Designing a nanobody against a Bdellovibrio DUF2442 domain-containing protein

The target is a DUF2442 domain-containing protein from Bdellovibrio sp.: MSPRAKKVKAVAGYKIEVEFTNGEVKVFDVSQLLDLPVYQPLKNRSYFEKVYIDGGIVQWPNEVDISPDTLYLDSQEVA

The starting nanobody binder, numbered sequentially along its chain, is: QVQLVESGGGSVQAGGSLRLSCAASGSSISSYVMAWFRQAPGKGREGVAVIYRDTYYGDAVKGRFTISQDNAKNTLYLQMNSLKPEDTAMYYCAAMGPYLSPRQYFRAEFYLYWGQGTQVTVSS

Predicted complex (target, then binder):
Amino acid sequence: MSPRAKKVKAVAGYKIEVEFTNGEVKVFDVSQLLDLPVYQPLKNRSYFEKVYIDGGIVQWPNEVDISPDTLYLDSQEVA
Amino acid sequence: QVQLVESGGGSVQAGGSLRLSCAASGSSISSYVMAWFRQAPGKGREGVAVIYRDTYYGDAVKGRFTISQDNAKNTLYLQMNSLKPEDTAMYYCAAMGPYLSPRQYFRAEFYLYWGQGTQVTVSS
């Protein structure tokens, strides 16, 4: 089971910086998902910036979220 | 892209059993959240069962239906036991990428790939 998200913030280029419960800080590139219909509303920058965590799950208003496994495994470490 | 084709529907008496199959091509079903939905006349599509690593069931079918998959045959199954007239519907196989959390698995609007459906009719 992948570590859960503890803190999240939107950064430039449709990326989110995520601190996980194991102490790692990684960057996930949401732009790779924006062609999927469910994620297209995130193209609006103001909406994208409303990202938050509830129950260890990164999500946006209107219940759009990212699987914890996808988030952790597909994020890149901050150098 | 995955193409999905259902089979195994038919007519059965209440209390009977059916097994639905969904043959997939173009991609491995192990890469997708795979689901069965159903639609009765005049109603919306209702989530029946979902499989991705774990299994998930709608309340109306828990204990009676079993979802499974055979990755070697690239085929999804729905074993339906103790059928009731209320189970009468068109049954659809569906798939989406595993990007959303499991709490979204029963939302039909998030599934990208759909079969044509197979009719199940349960008579009293």

All structures and outcomes here are computed rather than measured, and real binding may differ.

The first design makes the replacements R107I and L112V in the binder's CDR3 loop, where Arg107 forms a salt bridge with target Glu63 and Leu112 rests on target Pro37. The predicted result is a loss in affinity. Ile107 only grazes Glu63 and Val112 has no stable contact, although binder Ser101 now meets target Ile57. Lost charge and shorter reach may both contribute.

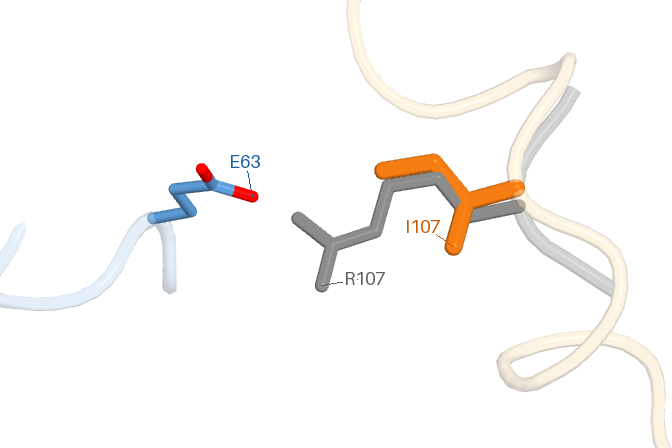
R107I beside target Glu63, with the old side chain gray, the new one orange and target residues blue. These views use one predicted model apiece and draw its polar contacts as dashes; some don't hold up in repeat predictions, and the text doesn't count them.

Next come Y99K and R107K. Binder Tyr99 lies against target Leu33, Leu36 and Tyr39, with backbone hydrogen bonds to Tyr39 and Ser67, while Arg107 pairs with target Glu63. Against the parent sequence, the best design so far, predicted binding is much weaker. No reliable pose emerges, perhaps because lysine brings charge to a hydrophobic patch.

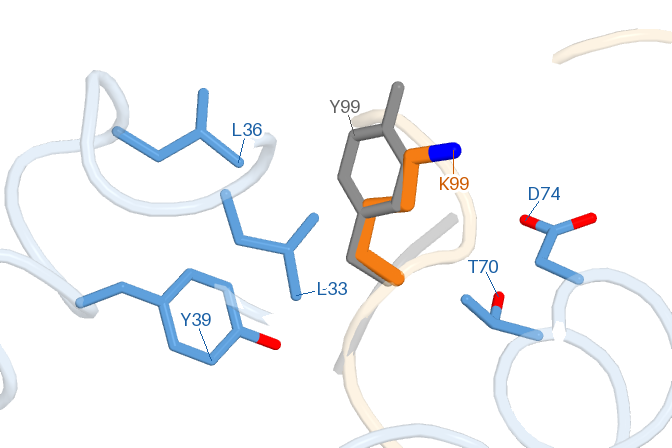
Y99K with target Leu33, Leu36 and Tyr39.

Q104I and L112T replace Gln104, which hydrogen-bonds to target Asp65 and the Glu63 backbone, and Leu112, which touches target Pro37. The computed outcome is a large loss. The new contacts are uncertain, but an isoleucine side chain cannot make glutamine's hydrogen bonds.

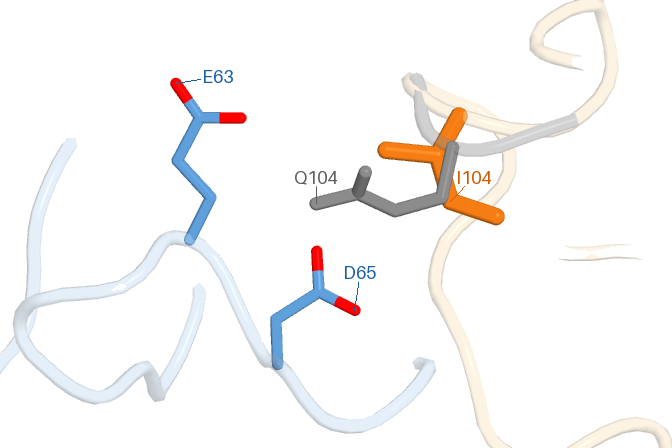
Q104I with target Glu63 and Asp65.

Y99W and Q104Y enlarge the residues facing the target's Leu33 patch and Asp65, respectively. Together they are predicted to strongly disfavor binding. The binder cannot be placed with confidence, so crowding is only a guess.

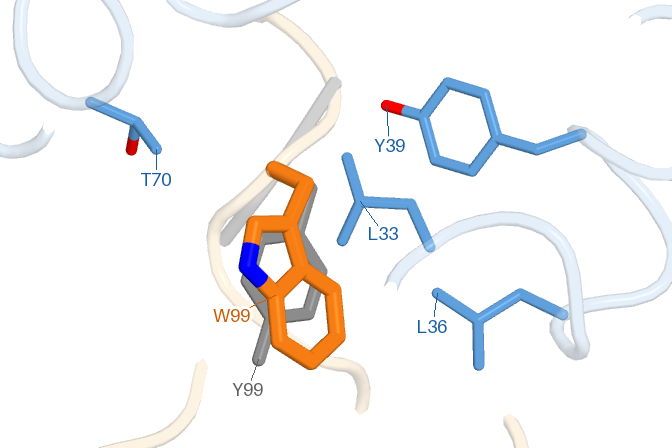
Y99W with target Leu33, Leu36 and Tyr39.

Y99R and F110L remove two aromatic rings: Tyr99 on the Leu33 patch and Phe110 on target Val38. Applied to the parent sequence, they are expected to disfavor binding. The pose is unresolved, though a charged arginine plausibly suits the target's leucines poorly.

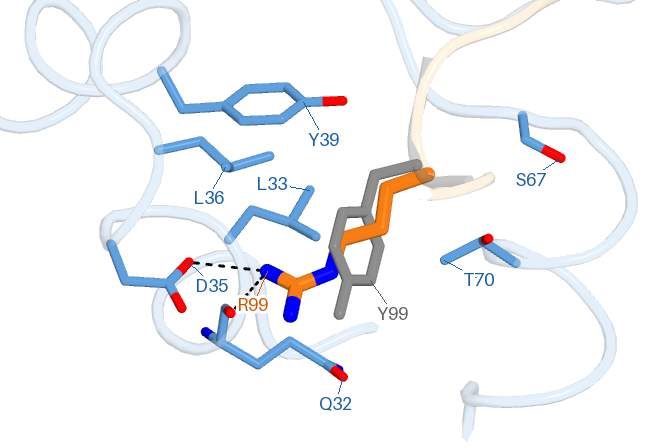
Y99R with target Leu33, Asp35, Leu36 and Tyr39.

Y99H and L100H alter neighbors that both touch target Tyr39, with Leu100 also covering target Val38. This variant is predicted to be a much weaker binder than the parent sequence. There is no dependable structure, but two polar rings may cover this hydrophobic surface poorly.

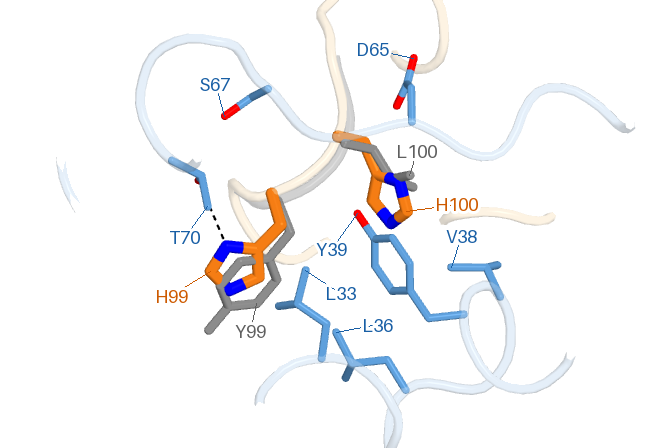
Y99H and L100H with target Leu33, Leu36, Val38 and Tyr39.

Y99W returns at the Leu33 patch, now with R103S. Binder Arg103 hydrogen-bonds to target Gln59 and forms a salt bridge with Asp65. Modelled affinity falls sharply. The pose is uncertain, though serine lacks the length and charge that bridge requires.

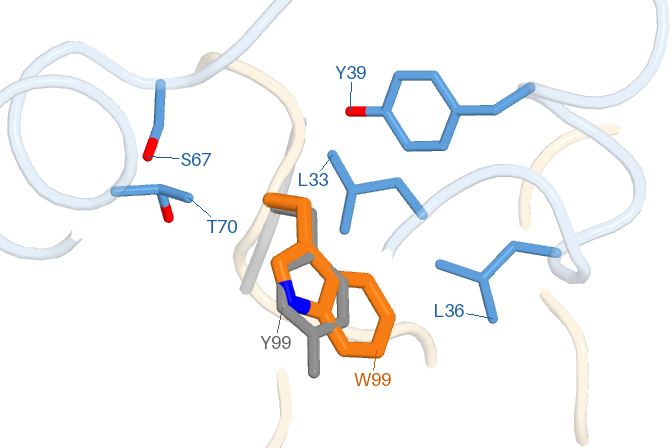
Y99W with target Leu33, Leu36, Tyr39 and Ser67.

P98E and S101A change Pro98, whose backbone hydrogen-bonds to target Thr70, and Ser101, which bonds to target Asp65 through both backbone and side chain. Predicted binding is far weaker than for the parent sequence. No clear pose results; losing the hydroxyl, loosening the loop or adding negative charge could each be responsible.

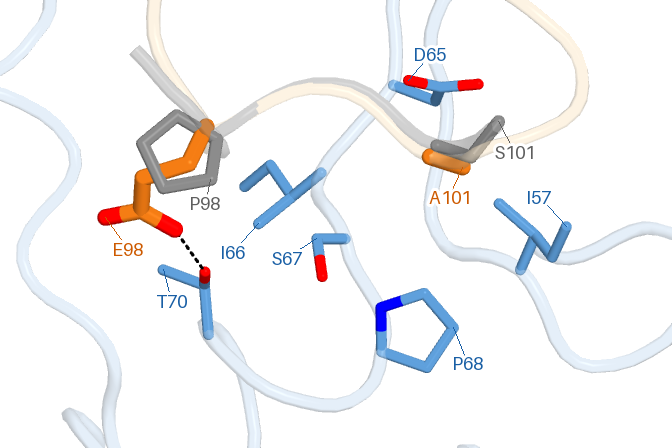
S101A and P98E with target Asp65, Ser67 and Thr70.

Y99M and S101Y take a ring off the Leu33 patch and add one where serine meets target Asp65. The computed outcome is a large loss. The contacts cannot be assigned, but tyrosine may be too big for the serine's site.

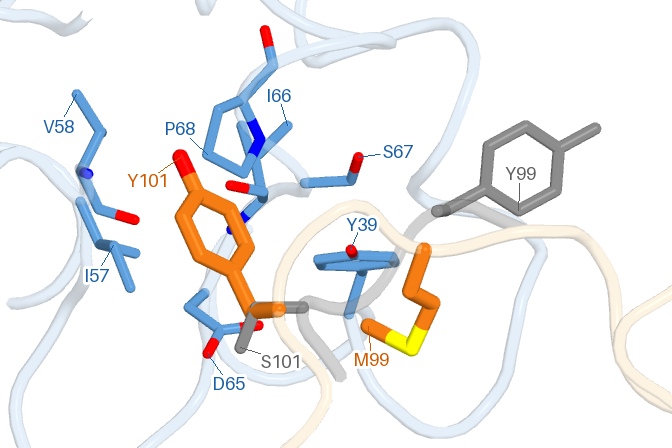
Y99M and S101Y laid onto the parent sequence's pose, with target Tyr39, Ile57 and Asp65.

Y99F and S101I remove the hydroxyls from the same two residues, which face target Tyr39 and Asp65. The pair is expected to strongly disfavor binding. Again the placement is unreliable. All three replacements of Ser101 give up its short hydrogen-bonding side chain, a possible shared cause.

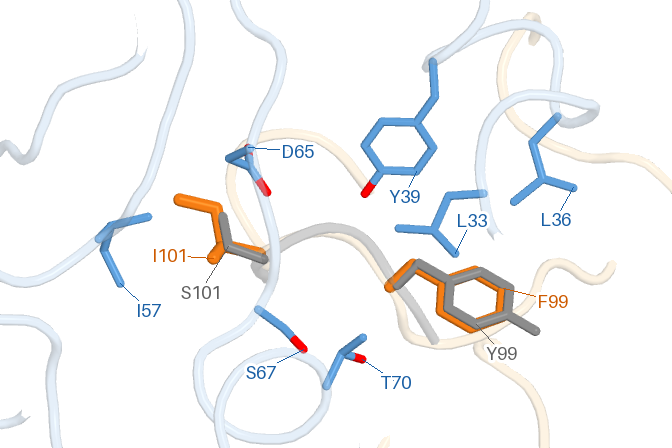
Y99F and S101I with target Leu36, Tyr39, Ile57 and Asp65.

R53K changes a CDR2 arginine that pairs with target Asp69, and F110R replaces the ring on target Val38. Applied to the parent sequence, they favor predicted binding, and both are carried forward. Lys53 keeps the salt bridge, while Arg110 still touches Val38, reaches target Val64 and hydrogen-bonds to the Asn62 backbone. Elsewhere, binder Arg103 gains a salt bridge to target Asp54, Ser101 and Gln104 settle against target Ile57 and Asp65, and Pro98 loses its bond to Thr70. Arginine's long stem and polar tip seem well matched to this site, though neither replacement is tested alone.

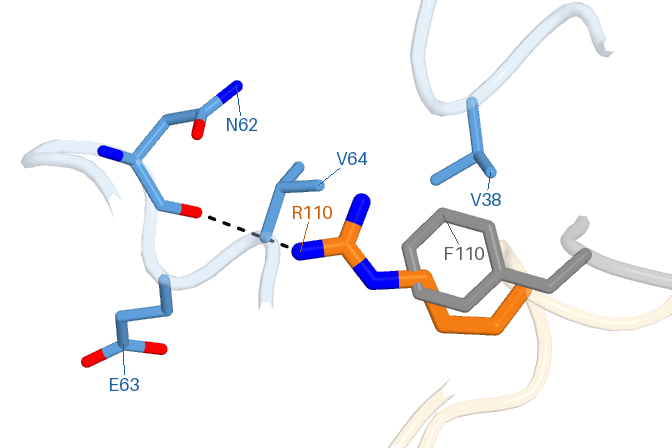
F110R with target Val38, Asn62, Glu63 and Val64.

Q104Y and R110L replace the glutamine bonded to target Glu63 and Asp65 and the arginine spanning target Val38, Val64 and Asn62. This design is predicted to bind far more weakly than the new parent sequence. Tyr104 keeps the Glu63 backbone bond but loses the hydrogen bond to Asp65, and Leu110 makes no lasting contact. Binder Pro98 regains its Thr70 bond, but the salt bridges from Arg103 to Asp54 and Arg107 to Glu63 disappear, suggesting that these polar contacts depend on one another.

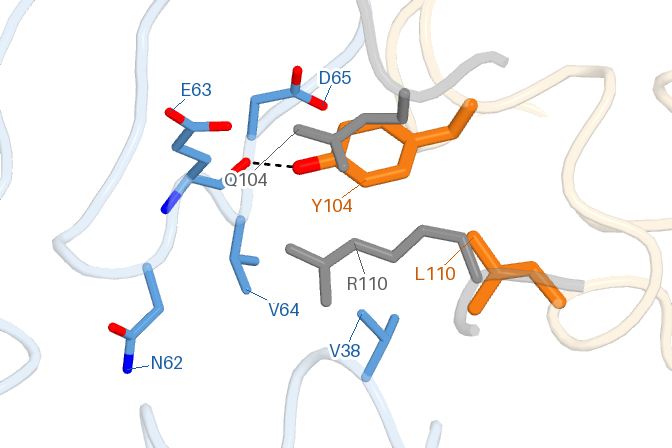
Q104Y and R110L with target Val38, Asn62, Glu63 and Asp65.

P98Y changes a proline that only brushes target Ser67 and Thr70, while R110M replaces the arginine bonded to target Asn62. The prediction is a large loss in affinity. Tyr98 adds no contact and Met110 scarcely reaches Val38, although binder Arg107 now leans on Glu63. A long side chain without a hydrogen-bond donor may be insufficient at position 110.

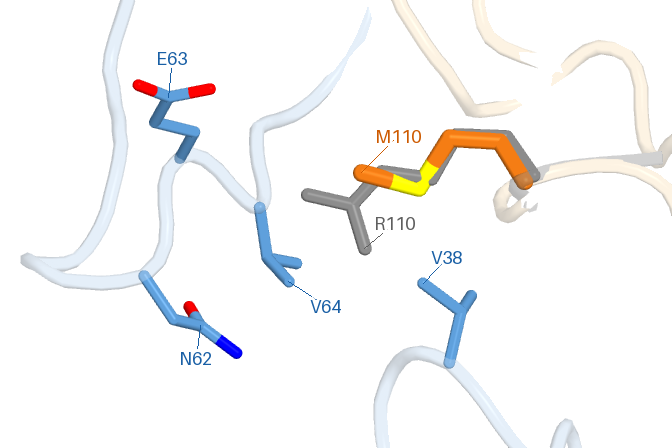
R110M with target Val38, Asn62 and Val64.

T55E alters a CDR2 residue with no stable target contact, and L100H alters the leucine on target Val38 and Tyr39. Against the parent sequence, modelled binding is weaker. Glu55 stays unengaged, His100 keeps both partners, and binder Arg110 adds a bond to the target's Glu63 backbone. The contacts do not explain the decline.

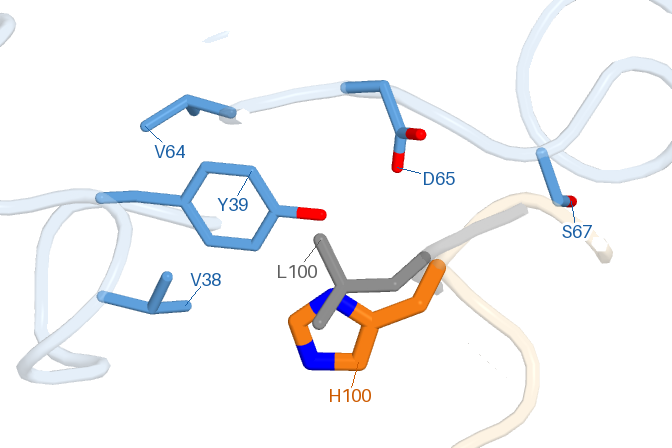
L100H with target Val38 and Tyr39.

G97P and L112Q replace Gly97, which has no consistent partner, and Leu112, which sits on target Pro37. The computed outcome is a gain, and both join the parent sequence. Pro97 now lies against target Leu36, while Gln112 retains Pro37. Proline may help by adding hydrophobic contact and stiffening CDR3, but its share cannot be separated from glutamine's.

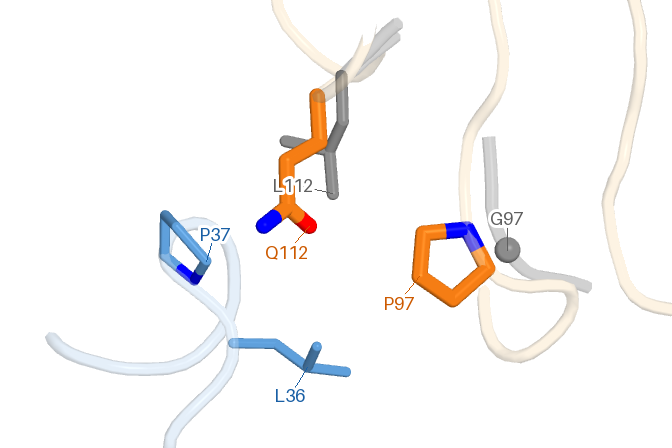
L112Q and G97P with target Leu36 and Pro37.

R103Y and Q112K change Arg103, here touching target Ile57 and bonded to the Asp54 backbone, and Gln112, on target Pro37. They are predicted to strongly disfavor binding. Tyr103 meets Ile57 and Gln59 without the Asp54 bond, and Lys112 disengages. Binder Pro97 loses Leu36 and Arg110 loses its Asn62 bond. These losses apparently outweigh a regained salt bridge from Lys53 to target Asp69 and backbone bonds from Pro98 to target Ser67 and Thr70.

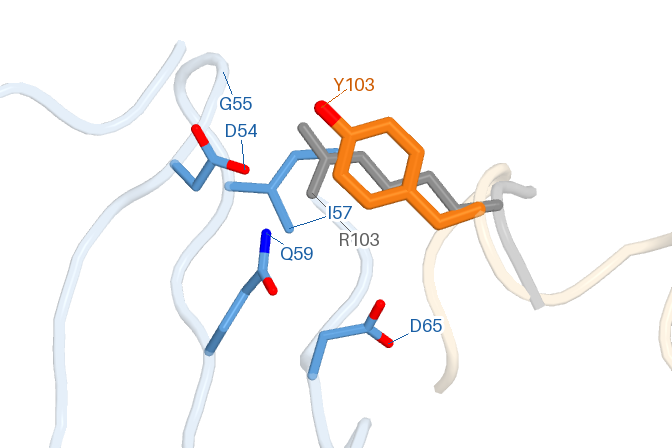
R103Y with target Asp54, Ile57 and Gln59.

S101D and R107N replace the serine that contacts target Ile57 and Asp65 and the arginine paired with target Glu63. Applied to the parent sequence, they sharply reduce expected binding. No trustworthy pose is found, but Asp101 would probably repel Asp65, and asparagine cannot form a salt bridge.

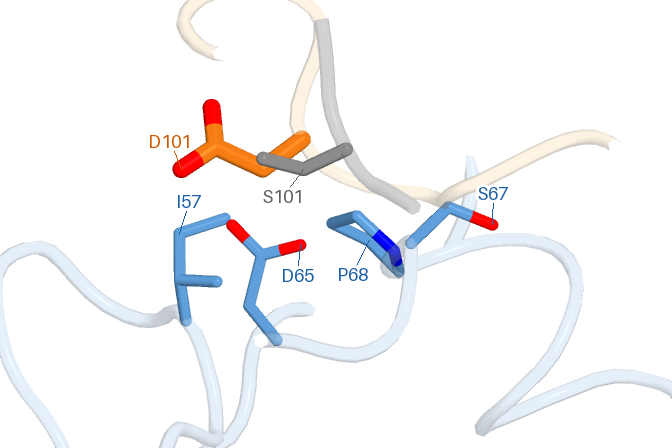
S101D laid onto the parent sequence's pose, with target Ile57, Asp65 and Ser67.

Y99H and Y113W replace the tyrosine on target Leu33, Leu36 and Tyr39 and a CDR3 tyrosine with no stable contact. This variant is predicted to be a stronger binder than the parent sequence, and both replacements are kept. His99 preserves the packing and both backbone hydrogen bonds, while Trp113 finds no steady partner, so the contacts leave the gain unexplained. Histidine evidently can fit at position 99; its earlier loss may reflect L100H or the different background.

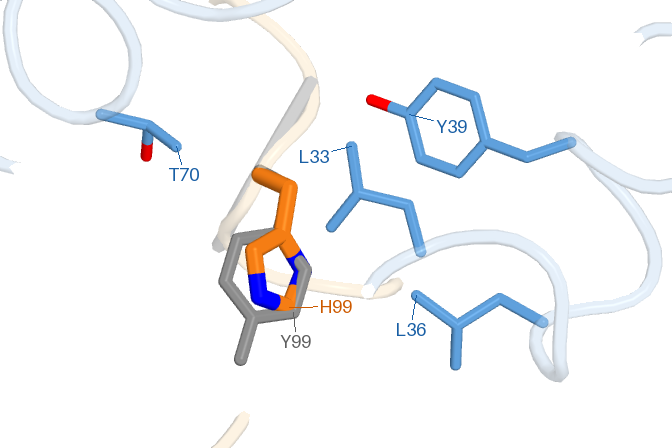
Y99H with target Leu33, Leu36, Tyr39 and Thr70.

The best design carries R53K, G97P, Y99H, F110R, L112Q and Y113W. It has a confidently modelled interface and is predicted to bind far better than the start: QVQLVESGGGSVQAGGSLRLSCAASGSSISSYVMAWFRQAPGKGREGVAVIYKDTYYGDAVKGRFTISQDNAKNTLYLQMNSLKPEDTAMYYCAAMPPHLSPRQYFRAERYQWWGQGTQVTVSS

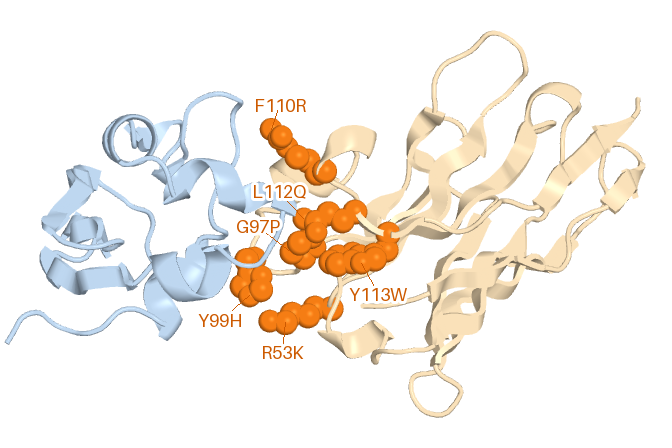
The final complex, with the target pale blue, the binder pale orange and side chains that differ from the start as orange spheres.

The predictions favor a binder whose CDR3 covers two kinds of target surface. On the hydrophobic stretch from target Leu33 to Tyr39, they favor binder Pro97, Leu100 and a modest ring, histidine or tyrosine, at 99, with glutamine or leucine at 112 against target Pro37. On the acidic side, they favor Ser101 and Gln104 hydrogen-bonding to target Asp65, and arginines at 103, 107 and 110 reaching target Asp54, Glu63 and the Asn62 backbone, respectively.

They disfavor lysine, arginine or tryptophan at 99, histidine at 100, replacing Ser101 or Gln104, and giving up any of those three arginines. Because every design changes two residues, each preference is an inference from pairs.